# Minibinder variants against a Pantoea aspartate/glutamate racemase family protein

The target is an aspartate/glutamate racemase family protein from Pantoea.

Target sequence: MIDATLEHIAPQGKRVVVLGSQMLYQSRLYQDALTQQHAEIVNVAASTQQLVTRCINEIKATKSVSELSMRQLADAVNSWKQQGATHIILACTELSLLKHSAIWQEMTLIDSSEALARAALRAISFRRLRD

Starting binder sequence: HNHHNRPLTEEEVDRTVDEIVGWIIEAFRTGQYDTAADKIVNKLRDQLGDVLTAEDLPVLMMLAINYAMSKSGDKSLDKAERMYDAVMESFANQ

A model of the two together, with the target as the first chain:
Amino acid sequence: MIDATLEHIAPQGKRVVVLGSQMLYQSRLYQDALTQQHAEIVNVAASTQQLVTRCINEIKATKSVSELSMRQLADAVNSWKQQGATHIILACTELSLLKHSAIWQEMTLIDSSEALARAALRAISFRRLRD
Amino acid sequence: HNHHNRPLTEEEVDRTVDEIVGWIIEAFRTGQYDTAADKIVNKLRDQLGDVLTAEDLPVLMMLAINYAMSKSGDKSLDKAERMYDAVMESFANQ
Repeated sequence: MIDATLEHIAPQGKRVVVLGSQMLYQSRLYQDALTQQHAEIVNVAASTQQLVTRCINEIKATKSVSELSMRQLADAVNSWKQQGATHIILACTELSLLKHSAIWQEMTLIDSSEALARAALRAISFRRLRD
Repeated sequence: HNHHNRPLTEEEVDRTVDEIVGWIIEAFRTGQYDTAADKIVNKLRDQLGDVLTAEDLPVLMMLAINYAMSKSGDKSLDKAERMYDAVMESFANQ
């Protein structure tokens, strides 16, 4: 019952990478939500954040991701896997274009905008109890 | 309304997200982004009060707009940007 919705975005005891816009990375909101569910967030380096933004912009412009960006993203996935990541959250609608790509390998992919919206709102509301 | 400084119940979370997403979808249909933005900001302040910060709002709205796009099937990025900007403006004007 602890919200079957959250089971898609923050599996307990898992190492999670969150991919989204730069705005996402500048906020603690999703980090607070995932920490509340006992997930461990794998850091996305600043250069890789810029790569993800480029992928999003390429999808907006051309409905595809260039071969160069895909190769760089594949390298990032390998790096996250070596850091113990098991789950990737696609927190941007554009990135859902890639959800069936082999680039993610054996990673568990989470693409649930509803679950993320509910988790974010819940996390903000719990701040009243976090002295 | 939630003026007692407690976390939202799961029912309150569900209802609040559903209402916000409903207003976003209606704005996509009607073009009335400012009206929807005022409703959204008023609802969020009513439910969350002072724990809602200007830093939280961009991420929350990005996620809610993404959900609205998925639910409605309207994937216009221009509409999403219009909705987002309207909410930020409404929040800043309080």

All structures and binding effects described here are computed predictions, and none has been measured.

## Glycine 49 to tyrosine, leucine 52 to tyrosine

Should the binder carry both tyrosines, its predicted affinity holds steady, so the starting design remains the incumbent. These loop positions are peripheral: Tyr49 loses glycine's faint contact with target Arg128, and Tyr52 only grazes target Ile124, as leucine does.

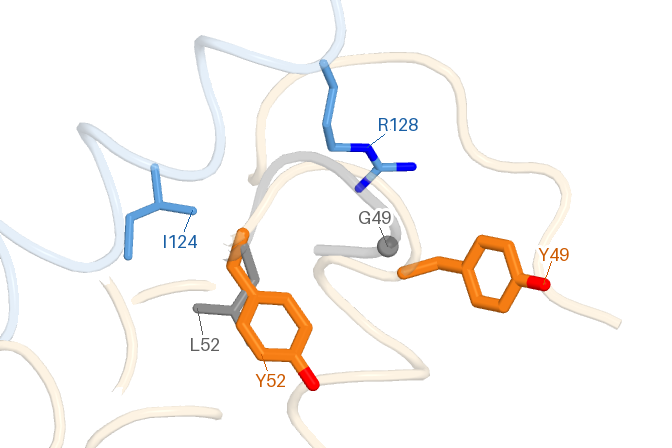
Glycine 49 and leucine 52 to tyrosine near target Ile124 and Arg128, with old side chains gray, new ones orange and target residues blue. These views use one predicted model apiece and draw its polar contacts as dashes; the discussion ignores those that don't recur across predictions.

## Glutamate 55 to aspartate

The Asp55 variant keeps the incumbent's modelled affinity and is not adopted. Glu55, in helix 3, only brushes target Gln26 and Ser27, and the shorter aspartate makes no lasting contact, so there is probably little to lose.

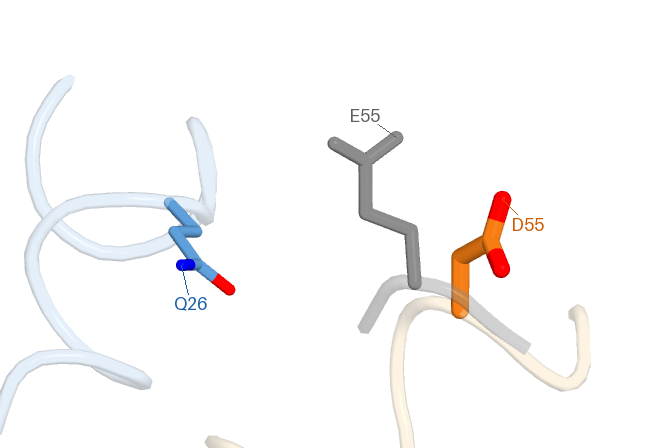
Glutamate 55 to aspartate, with target Gln26.

## Leucine 60 to phenylalanine

With Phe60, predicted affinity is higher, and this design becomes the incumbent. Leu60, in helix 3, lies against target Ala120, Leu121 and Ile124, whereas phenylalanine keeps only Leu121. Binder Arg6 also gains a backbone hydrogen bond to target Arg128. The ring may fit this hydrophobic surface better, but its contacts alone do not explain the gain.

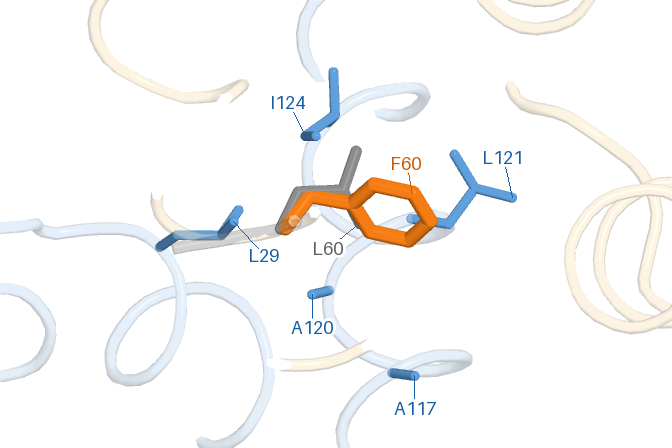
Leucine 60 to phenylalanine, with target Ala120, Leu121 and Ile124.

## Threonine 53 to asparagine, methionine 62 to glutamate

If the binder takes on Asn53 and Glu62, its engagement is predicted to be greatly enhanced, and both carry forward. Loop position 53 makes no stable contact in either form. In helix 3, Glu62 keeps methionine's packing against target Met23 and adds a hydrogen bond to target Ser21. That bond is a plausible source of the gain, although the mutations are not separated.

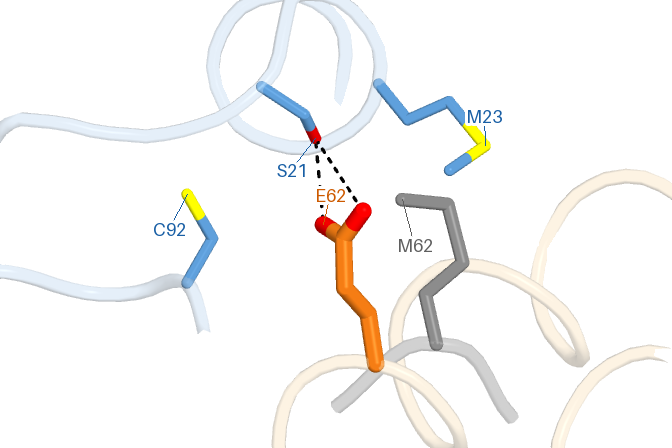
Methionine 62 to glutamate, with target Ser21, Met23 and Cys92.

## Asparagine 5 to leucine, leucine 77 to alanine

For Leu5 with Ala77, the model expects binding to fall, and the incumbent stays. Loop position 5 shifts from target Asp131 to Arg128. In helix 4, Leu77 covers target Thr93, Glu94 and Leu97, while alanine holds none of them. The lost packing is the likelier cause.

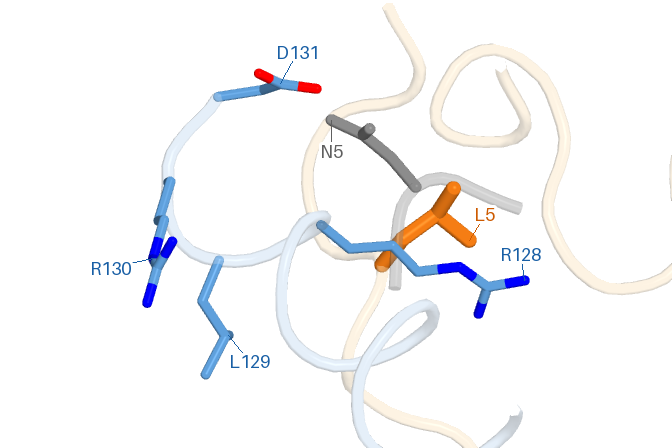
Asparagine 5 to leucine, with target Arg128 through Asp131.

## Histidine 4 to aspartate, leucine 63 to isoleucine

This variant shows reduced predicted binding and is set aside. Loop residue Asp4 gives up histidine's marginal contact with target Arg128, while Ile63, in helix 3, still meets target Leu116 and Ala117. Isoleucine's branching near the backbone may suit the helix less well, but the contacts offer no clear explanation.

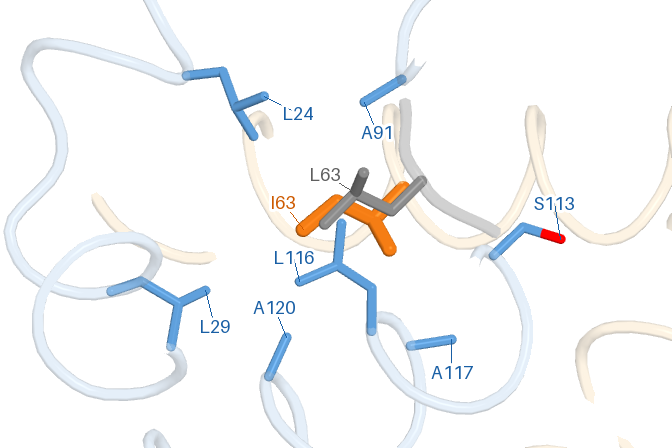
Leucine 63 to isoleucine, with target Leu24, Leu116 and Ala117.

## Valine 51 to alanine, leucine 63 to phenylalanine

Should the binder carry Ala51 and Phe63, its computed affinity falls sharply, so neither is kept. Loop residue Val51 rests against target Arg127 and Arg128, whereas alanine only skims the surface. Phe63 adds target Ala91 and Ala120 to leucine's contacts, but neighbouring binder residues change partners. The ring may crowd the site, the loop may lose its hold, or both.

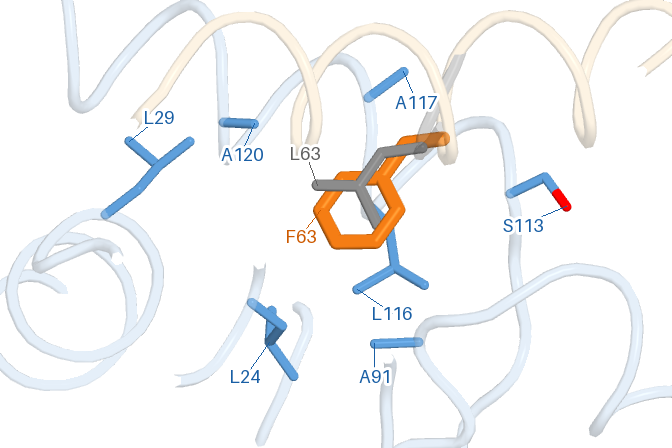
Leucine 63 to phenylalanine, with target Ala91, Leu116, Ala117 and Ala120.

## Arginine 6 to leucine, proline 58 to glycine

The variant with Leu6 and Gly58 gains predicted affinity and becomes the incumbent. Loop position 6 stays at the fringe near target Arg128, and Gly58 loses most of proline's packing against target Met23. Elsewhere, binder Asn66 gains a hydrogen bond to target Ser96, and binder Ala80 reaches target Thr93. Removing proline may let helix 3 settle, and removing arginine may ease charge repulsion, but neither effect is isolated.

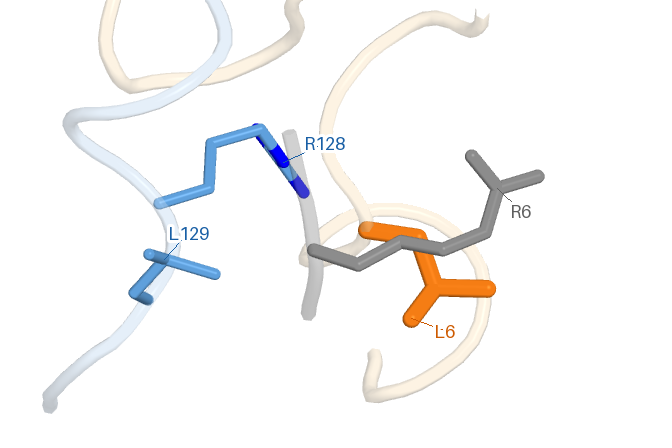
Arginine 6 to leucine, with target Arg128 and Leu129.

## Leucine 6 to phenylalanine, glutamate 62 to glycine

With Phe6 and Gly62, predicted affinity is far lower, and the incumbent stands. Position 6 remains marginal, but glycine forfeits both the hydrogen bond to target Ser21 and the packing against Met23. Losing Glu62 probably dominates, and another glycine may also loosen helix 3.

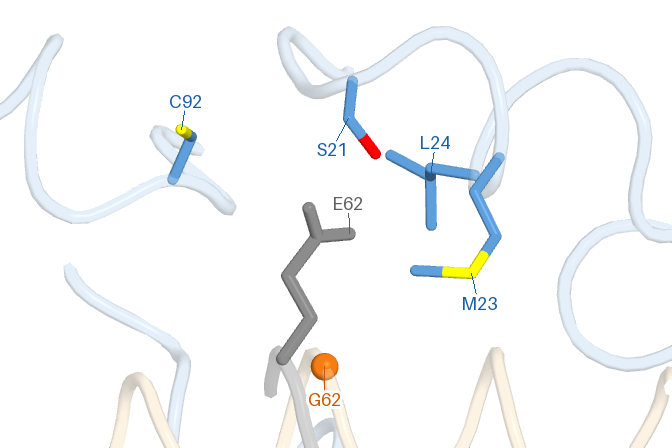
Glutamate 62 to glycine, with target Ser21 and Met23.

## Asparagine 66 to leucine

If the binder takes on Leu66, its engagement is expected to be preserved, and the incumbent keeps asparagine. Asn66, in helix 3, hydrogen-bonds to target Ser96 and the Leu90 backbone. Leucine loses those bonds but keeps target Cys92 and Thr93 and adds Ala91 and Ser113. The extra packing may offset the polar losses, which include binder Glu62's bond to target Ser21.

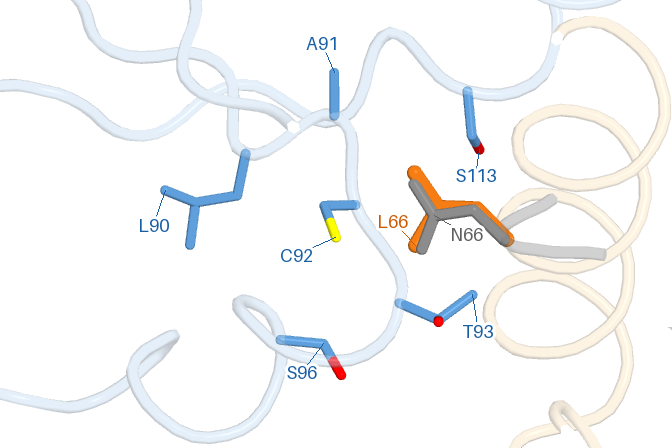
Asparagine 66 to leucine, with target Leu90 through Thr93, Ser96 and Ser113.

## Valine 51 to serine, asparagine 66 to arginine

For Ser51 with Arg66, the model expects binding to fall steeply, and both are dropped. Serine loses valine's packing against target Arg127 and Arg128. Arg66 retains the hydrogen bonds to target Leu90 and Ser96 but moves off Cys92 and Thr93. Enclosing a bulky, charged group may add to the cost of a looser loop.

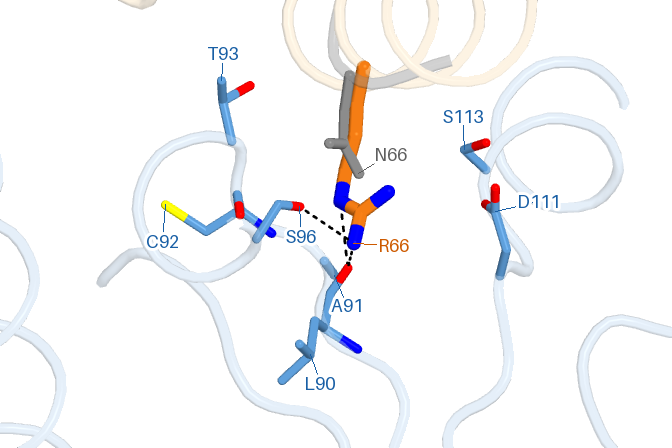
Asparagine 66 to arginine, with target Leu90, Ala91, Ser96 and Ser113.

## Leucine 8 to valine, leucine 44 to tyrosine

This design shows weaker modelled binding and is not retained. Loop residue Leu8 contacts target Leu121 and Ser125, with a backbone hydrogen bond to the latter, while valine reaches only Leu129. Tyr44, in helix 2, engages target Leu121 more fully than leucine does, but binder Leu48 loses that contact. A displaced loop could account for the decline.

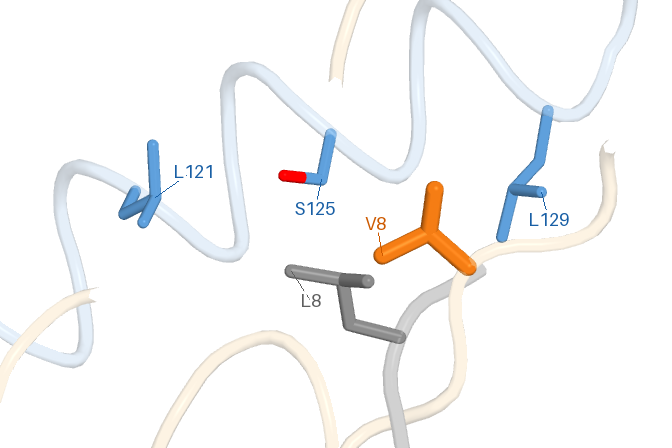
Leucine 8 to valine, with target Leu121, Ser125 and Leu129.

## Proline 7 to leucine, alanine 80 to valine

Should the binder carry Leu7 and Val80, its predicted affinity stays level, leaving the incumbent in place. Loop position 7 trades target Phe126 and Leu129 for Ser125, and position 80, in helix 4, keeps target Thr93. Both sites appear to allow some variation.

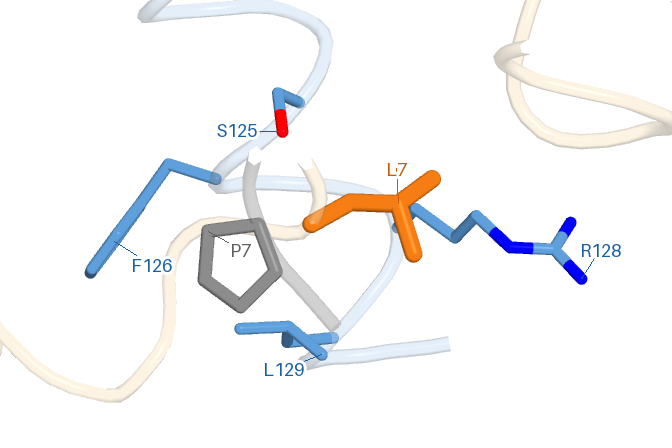
Proline 7 to leucine, with target Ser125, Phe126 and Leu129.

## Leucine 48 to phenylalanine, leucine 77 to arginine

The variant with Phe48 and Arg77 suffers a large loss of predicted affinity and is discarded. Phe48, in helix 2, keeps leucine's contacts with target Leu121, Ile124 and Ser125. Arg77 loses target Ile59 and Leu97 and scarcely reaches Thr93 and Glu94. That patch seems to prefer a hydrophobic partner despite its glutamate.

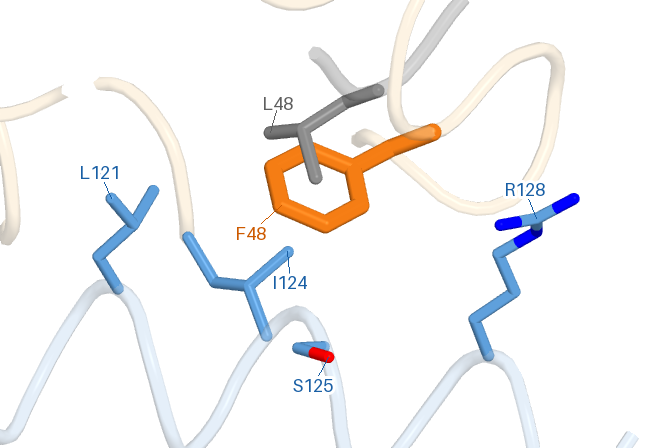
Leucine 48 to phenylalanine, with target Leu121, Ile124 and Ser125.

## Leucine 8 to phenylalanine

With Phe8, computed affinity is similar, and the incumbent remains. Unlike valine, phenylalanine preserves the packing against target Leu121 and Ser125 and the backbone hydrogen bond. Sufficient reach may matter more here than exact shape.

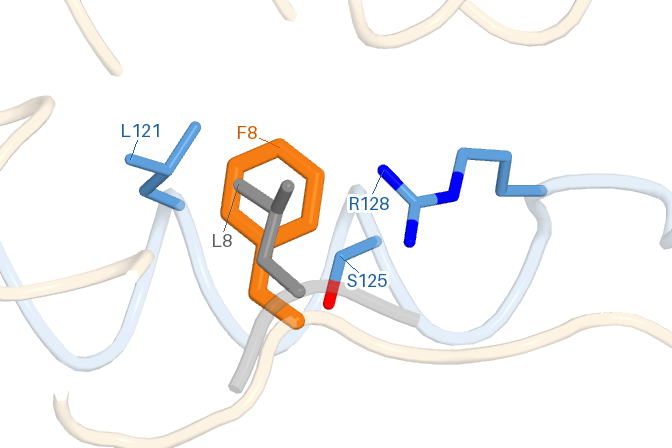
Leucine 8 to phenylalanine, with target Leu121, Ser125 and Arg128.

## Valine 51 to alanine, leucine 77 to alanine

If the binder takes on both alanines, its engagement is predicted to be severely impaired, so neither carries forward. Ala51 keeps target Arg128 but loses Arg127, and Ala77 lets go of target Ile59, Thr93, Glu94 and Leu97. Thinning the packing at separate sites probably compounds the damage.

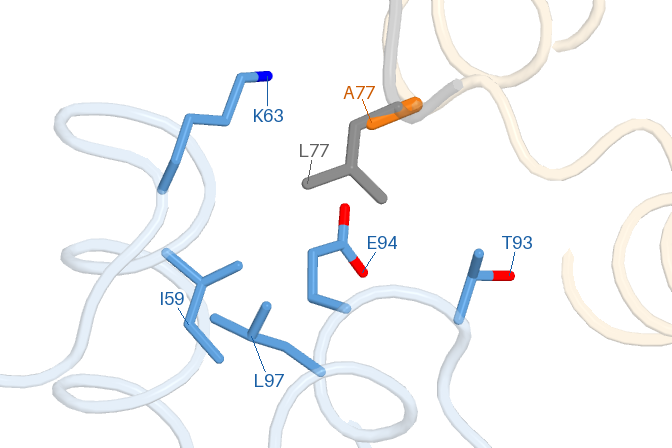
Leucine 77 to alanine, with target Ile59, Thr93, Glu94 and Leu97.

## Serine 70 to glutamate

For Glu70, the model expects a large drop in binding, and serine stays. Ser70, in helix 3, hydrogen-bonds to target Asp111, whereas glutamate bonds to Ser113 instead. Binder Glu62 and Asn66 also lose contacts. This mutation acts alone, plausibly by placing a longer, negatively charged side chain beside the target's aspartate.

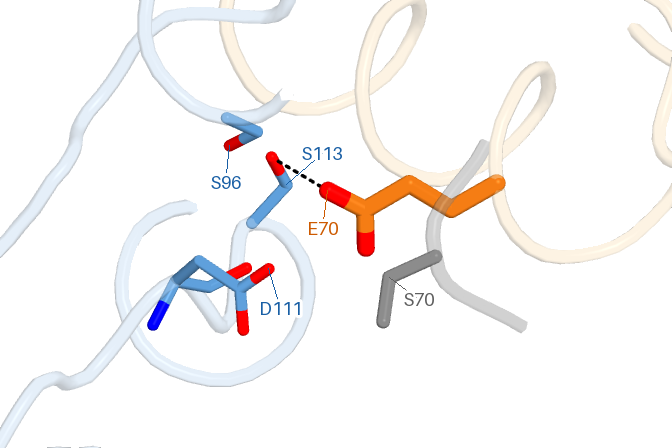
Serine 70 to glutamate, with target Ser96, Asp111 and Ser113.

## Asparagine 66 to aspartate, leucine 77 to alanine

This variant shows greatly reduced predicted binding, and the incumbent is retained. Asp66 hydrogen-bonds to target Thr93 instead of Leu90 and Ser96, Ala77 again loses its patch, and binder Ser70 releases target Asp111. An acid near the target's Glu94 and Asp111 may be unfavorable, but its effect cannot be separated from that of Ala77.

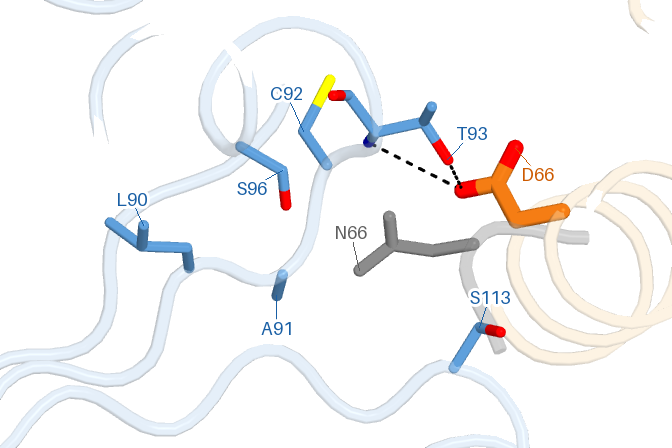
Asparagine 66 to aspartate, with target Leu90, Thr93 and Ser96.

## The final design

The best design combines arginine 6 to leucine, threonine 53 to asparagine, proline 58 to glycine, leucine 60 to phenylalanine and methionine 62 to glutamate. Its predicted binding is far better than the starting design's, and its interface is modelled with confidence.

Final binder sequence: HNHHNLPLTEEEVDRTVDEIVGWIIEAFRTGQYDTAADKIVNKLRDQLGDVLNAEDLGVFMELAINYAMSKSGDKSLDKAERMYDAVMESFANQ

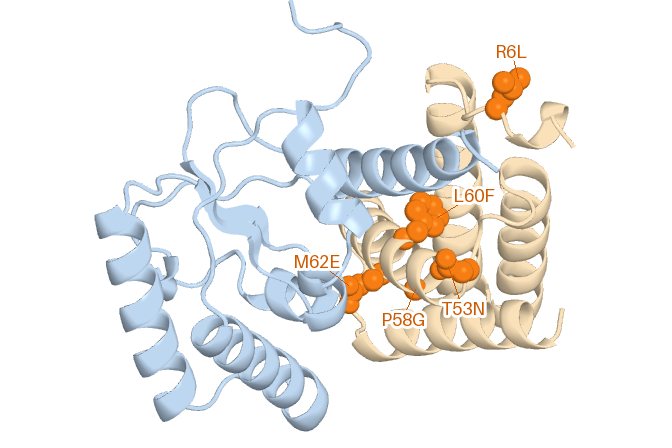
The whole final complex, with the target pale blue, the binder pale orange and side chains that differ from the start as orange spheres.

## What this target wants from a binder

Along the target helix from Leu116 to Ser125, the predictions favor hydrophobic binder residues: phenylalanine at 60, leucine at 63, and leucine or phenylalanine at 8, supported by Leu48. Binder Val51 extends the packing to target Arg127 and Arg128. Binder Glu10, Asp14, Asp18 and Asp56 form salt bridges with this helix's arginines, though no design varies them.

Across the neighbouring target loops, the predictions favor well-placed polar groups: binder Glu62 at target Ser21, and a small, neutral Ser70 at target Asp111. Binder position 66 accepts asparagine or leucine. Binder Leu77 appears to anchor the target patch around Ile59 and Leu97, since every design replacing it ranks lower.

The clearest mutation to avoid is serine 70 to glutamate. With less certainty, because they come paired with other mutations, the predictions also disfavor valine at 8, smaller residues at 51, glycine at 62, isoleucine or phenylalanine at 63, either charge at 66, and alanine or arginine at 77.